The target was an EfeO-type cupredoxin-like domain-containing protein from an unclassified bacterium.

Target sequence: MRTVRLLCGLLAAAGLAGTAADADARGYLGARAEELPPLRIGIGEDGYGMEPKEYRLETGRGYVLTVRSTGLVECELVMREFLDNVWIRQLQAGEVEFRVPTVSAIGLDDEGEFSLTFVPIRPGRYEWACEGLEHQGLVGTFVVE

Starting antibody Fv, numbered sequentially along each chain: VH: QVQLQESGPGLVAPSQSLSITCTVSGFSLTRYGVNWVRQPPGKGLEWLGMISRSGSTYYNSALKSRLSISKDNSKSQVFLKMNSLHTDDTARYYCARDYDWNADYWGQGTTLTVSS VL: DIVLTQSPASLSASVGETVTITCRASGNVGWMLAWYQQKQGKSPQLLVYYVNSLADGVPSRFSGSGSGTQYSLKINSLQPDDFGSYYCQHSKNHPYTFGGGTKLEIK

Every structure and outcome here reflects what a prediction model made of the interface, and none was measured in a laboratory.

Round 1 made the substitution W101D in VH CDR-H3, where the tryptophan had packed against the target's Arg40, Arg68, Ser69 and Thr70. Predicted binding deteriorated sharply, and the starting Fv remained the working design. The aspartate formed a salt bridge with target Arg68, but the packing disappeared, as did a backbone hydrogen bond from VL Lys92 to that arginine. One charge pair was probably poor compensation for a nonpolar surface.

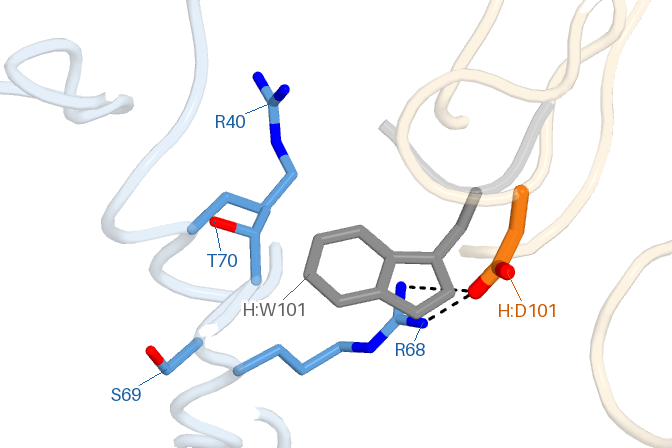
VH W101D beside target Arg40, Arg68, Ser69 and Thr70, with the old side chain gray, the new one orange and target residues blue. Each close-up shows one of several predicted models, with close polar atoms joined by dashes; some don't hold up in repeat predictions, and the text doesn't count them.

Round 2 combined VH S52R, at a CDR-H2 serine that grazed target Glu111, with VH W101V, replacing the same tryptophan. Modeled binding came out stronger, and this became the working design. VH Arg52 packed against Glu111 and formed a salt bridge with it, though it also approached the positive Arg68. The valine packed only on Arg68, while VH Asp100 gained a salt bridge to Arg68 and contact with Thr70. These new charge pairs may have outweighed the lost packing, but neither substitution was tested alone.

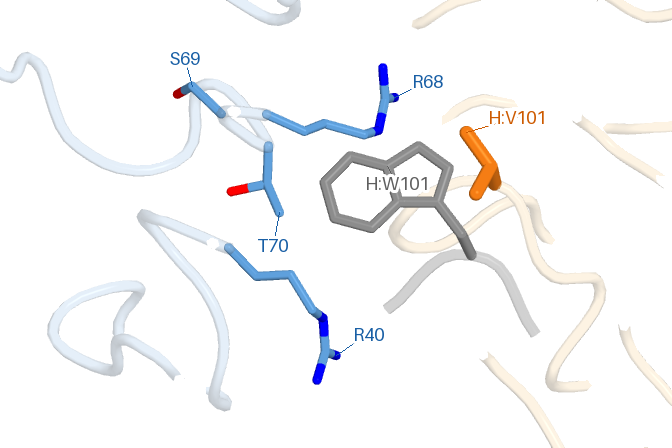
VH W101V with target Arg40, Arg68, Ser69 and Thr70.

Round 3 tried VH Y99L in CDR-H3, where the tyrosine packed on target Ile43 and hydrogen-bonded to the Gly44 backbone. The modeled complex suggested essentially unchanged binding, so the tyrosine stayed. Leucine packed on Thr70 and Leu72 instead, and several neighboring contacts rearranged. One hydrophobic foothold seemed to have been exchanged for another of similar value.

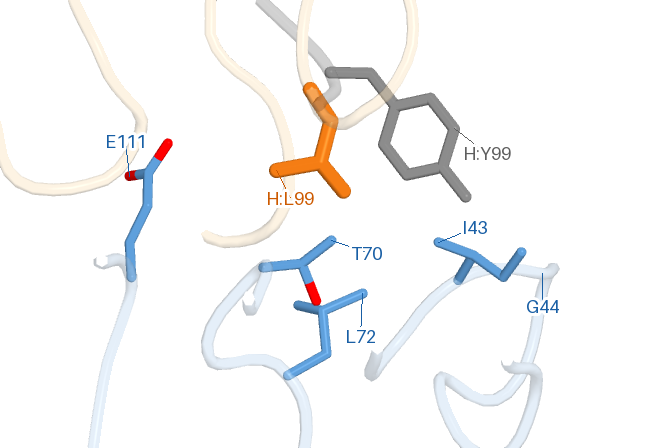
VH Y99L with target Ile43, Gly44, Thr70, Leu72 and Glu111.

Round 4 paired VH R52G with VL N28F. The arginine had formed the salt bridge to target Glu111, and the CDR-L1 asparagine had hydrogen-bonded to Glu35. Predicted binding deteriorated greatly, and the pair was dropped. The model could not place this variant with confidence. Neither new side chain could make the polar interaction it replaced, a plausible cause, though their separate effects remained unknown.

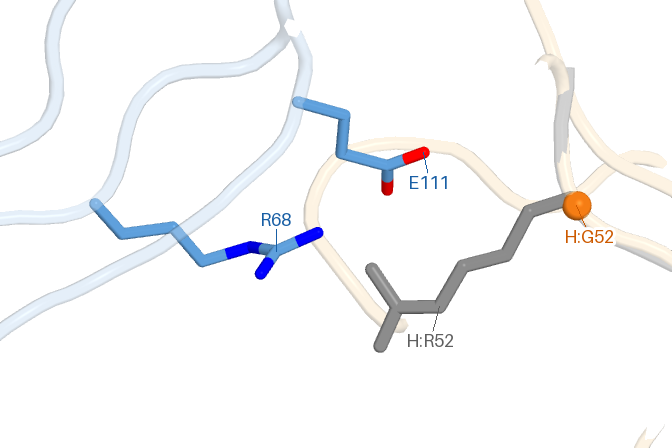
VH R52G, laid onto the earlier design's pose, with target Arg68 and Glu111.

Round 5 introduced VH R53N in CDR-H2. This arginine packed on target Gly71, hydrogen-bonded to its backbone and formed a salt bridge with Asp110. Computed binding came out weaker than for the working design, which was kept. Asparagine only brushed Thr70, Asp110 and Glu111, and probably lacked the reach and charge to engage this acidic loop.

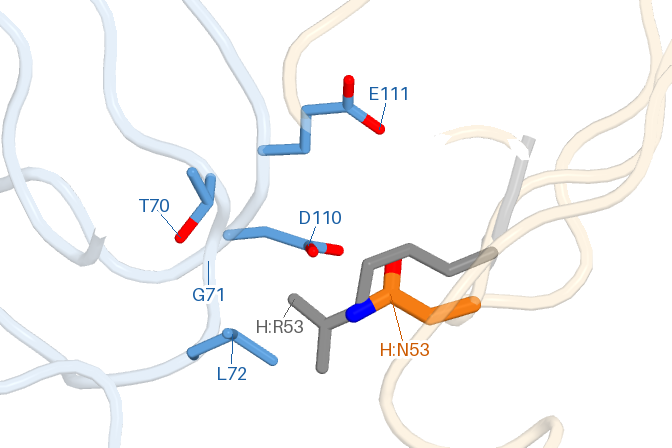
VH R53N with target Thr70, Gly71, Leu72, Asp110 and Glu111.

Round 6 made VH D98R, at a CDR-H3 aspartate lying near the similarly charged target Glu111. The model suggested looser binding, so the aspartate was retained. The arginine did form a salt bridge with Glu111, but it sat close to Arg68, and VH Asp100 lost its packing on Thr70. With opposite charges so close together on the target, the reversal likely traded one repulsion for another while disturbing the loop.

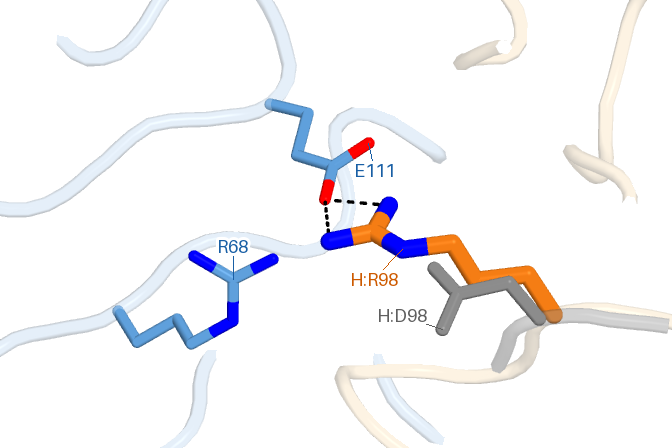
VH D98R with target Arg68 and Glu111.

Round 7 combined VH R53E, at the arginine linking target Gly71 and Asp110, with VH D100G, at the aspartate that paired with Arg40 and Arg68 and packed on Thr70. Predicted binding fell steeply, and both were discarded. No reliable binding arrangement emerged. Glutamate would have faced an acidic loop, and glycine could offer the arginines no countercharge, so either might have been responsible.

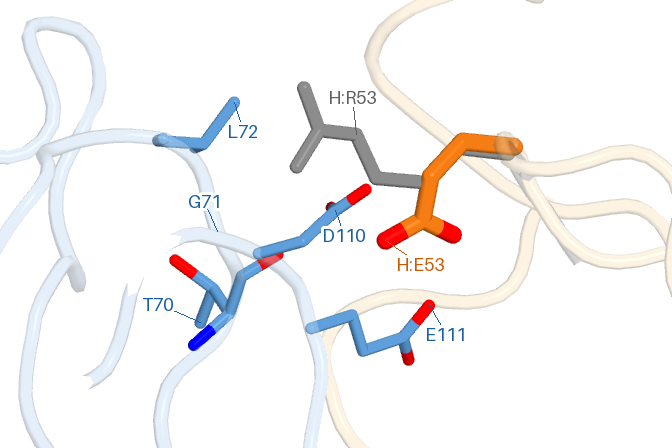
VH R53E, laid onto the earlier design's pose, with target Thr70, Gly71, Leu72, Asp110 and Glu111.

Round 8 tested VH Y32D in CDR-H1, where the tyrosine rested against target Leu72. Modeled binding came out far weaker, leaving the working design unchanged. The aspartate made no consistent contact with the target. A short, charged side chain was presumably ill suited to covering a leucine.

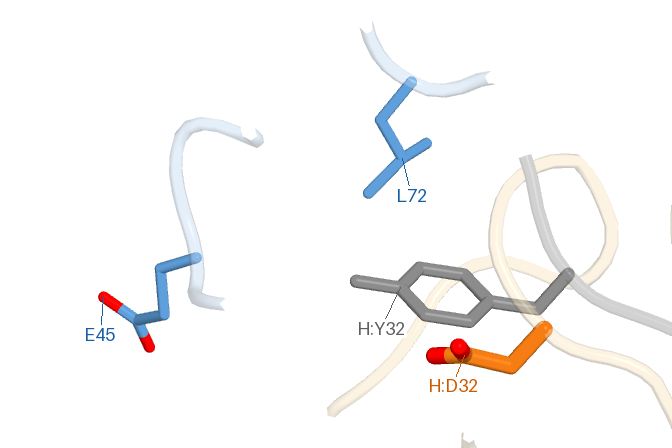
VH Y32D with target Glu45 and Leu72.

Round 9 changed the neighboring residue with VH R31I. The arginine had packed on target Leu72 and hydrogen-bonded to the Glu45 backbone. The modeled complex pointed to looser binding, and the arginine stayed. Isoleucine preserved the packing but not the hydrogen bond, suggesting that a polar, positive tip was useful beside the acidic Glu45 and Asp46.

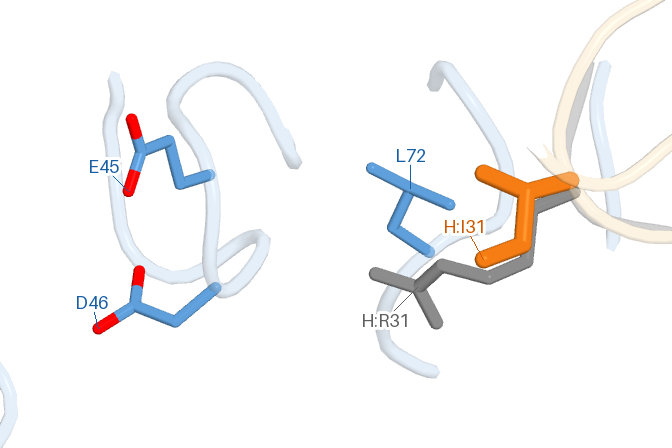
VH R31I with target Glu45, Asp46 and Leu72.

Round 10 brought together VH R31Y and VH R53M, replacing the arginines that reached target Glu45 and Leu72, and Gly71 and Asp110, respectively. Predicted binding deteriorated severely, and neither was carried forward. Tyrosine kept only the Leu72 packing, and methionine merely skimmed Thr70 and Glu111. The losses resembled those of rounds 5 and 9 and may have added up.

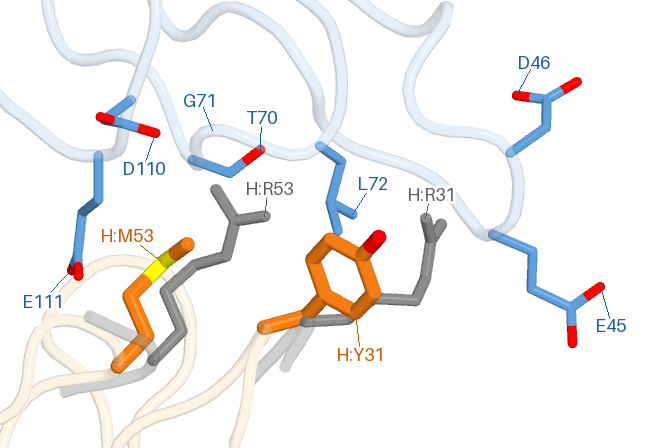
VH R31Y and R53M with target Glu45, Asp46, Thr70, Gly71, Leu72, Asp110 and Glu111.

Round 11 made VH Y99D and VH V101F, where the tyrosine contacted target Ile43 and Gly44 and the valine packed on Arg68. Computed binding came out much weaker, and the working design stood. The variant had no trustworthy pose to inspect. Placing a charge where tyrosine and leucine had both found packing was one possible cause, but the phenylalanine could also have contributed.

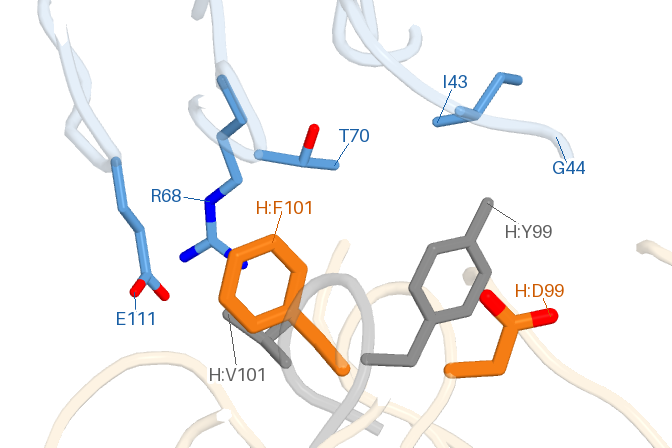
VH Y99D and V101F with target Ile43, Gly44, Arg68, Thr70 and Glu111.

Round 12 paired VH R53Y, again at the contact with target Gly71 and Asp110, with VL Y49N, at a framework tyrosine that lightly touched Arg40. The model suggested much looser binding, and the pair was set aside. VH Tyr53 still packed on Gly71 and hydrogen-bonded to Asp110 and the Thr70 backbone, while VL Asn49 made no steady contact. The salt bridge to Asp110 was gone, however, and VH Asp100 lost its hold on Arg68 and Thr70. Those losses probably mattered, although they could not be assigned to one substitution.

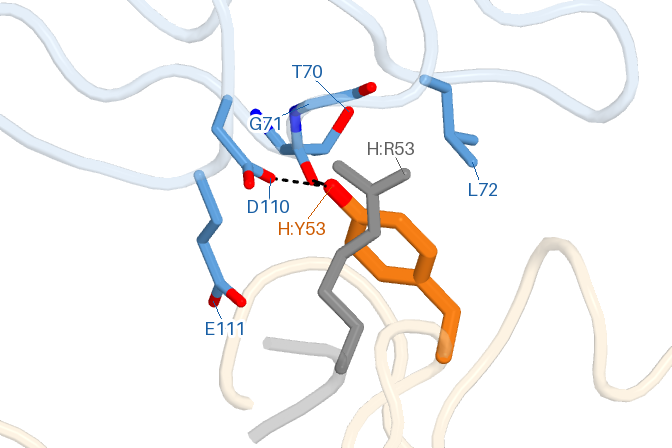
VH R53Y with target Thr70, Gly71, Leu72, Asp110 and Glu111.

Round 13 introduced VL M32F in CDR-L1, where the methionine only grazed target Pro38 and Glu113. Predicted binding improved, and this became the working design. Phenylalanine packed on Pro38 and Thr66. Its broad, rigid ring likely filled space that the flexible methionine had occupied loosely.

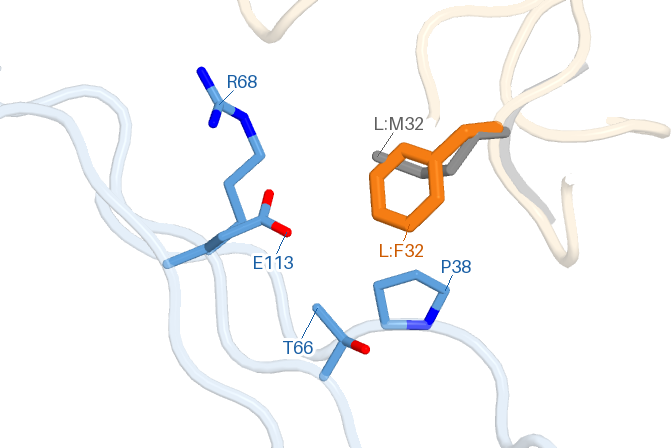
VL M32F with target Pro38, Thr66, Arg68 and Glu113.

Round 14 combined VH V101W, at the valine resting on target Arg68, with VH A103L, at a CDR-H3 alanine without steady target contact. Modeled binding came out stronger, and both were adopted. The restored tryptophan packed on Arg68, Ser69, Glu111 and Gly112. VL Phe32 and VL Tyr50 also packed on Arg68, and the VL Ser91 backbone hydrogen-bonded to it, although VH Asp100 lost its salt bridge there. Surrounding the arginine with aromatic rings may have helped. The leucine made no steady contact, but an indirect effect on the loop could not be excluded.

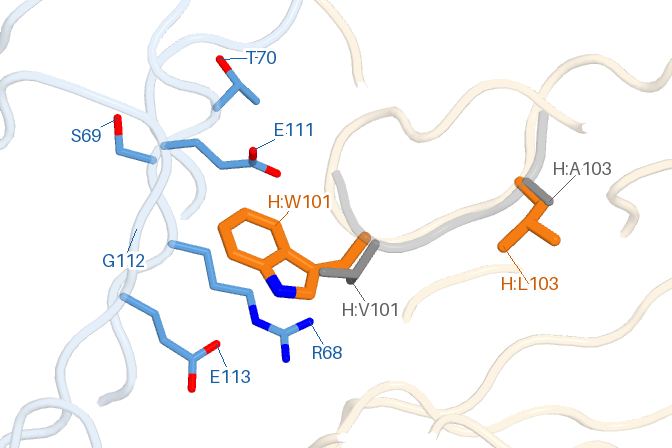
VH V101W and A103L with target Arg68, Ser69, Thr70, Glu111, Gly112 and Glu113.

That design was the best overall, differing from the start by VH S52R, VH A103L and VL M32F. Its predicted binding was far stronger, and its interface was modeled with confidence.

Final sequence: VH: QVQLQESGPGLVAPSQSLSITCTVSGFSLTRYGVNWVRQPPGKGLEWLGMIRRSGSTYYNSALKSRLSISKDNSKSQVFLKMNSLHTDDTARYYCARDYDWNLDYWGQGTTLTVSS VL: DIVLTQSPASLSASVGETVTITCRASGNVGWFLAWYQQKQGKSPQLLVYYVNSLADGVPSRFSGSGSGTQYSLKINSLQPDDFGSYYCQHSKNHPYTFGGGTKLEIK

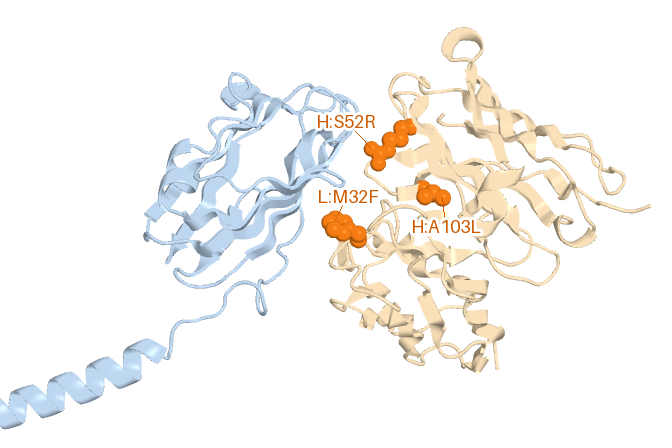
The final complex, with the target pale blue, the binder pale orange and side chains that differ from the start as orange spheres.

Taken together, the predictions favored aromatic packing around target Arg68 and Pro38, supplied by VH Trp101 and VL Phe32 and Tyr50, with VL Trp31 covering Glu35 to Pro38. They favored arginines at VH 52 and 53 facing target Glu111 and Asp110, and at VH 31 near Glu45, although that residue retained only its Leu72 packing in the final model. Target Leu72 suited a tyrosine at VH 32, while VH 99 accepted tyrosine or leucine. VH Asp100 and VL Asn28 supplied polar partners for target Arg40 and Glu35, though neither was tested alone. The predictions argued against aspartate at the packing positions VH 32 and 101, and possibly 99, against removing the positive charge at VH 31 or 53, and against arginine at VH 98, where gaining a salt bridge also meant crowding target Arg68.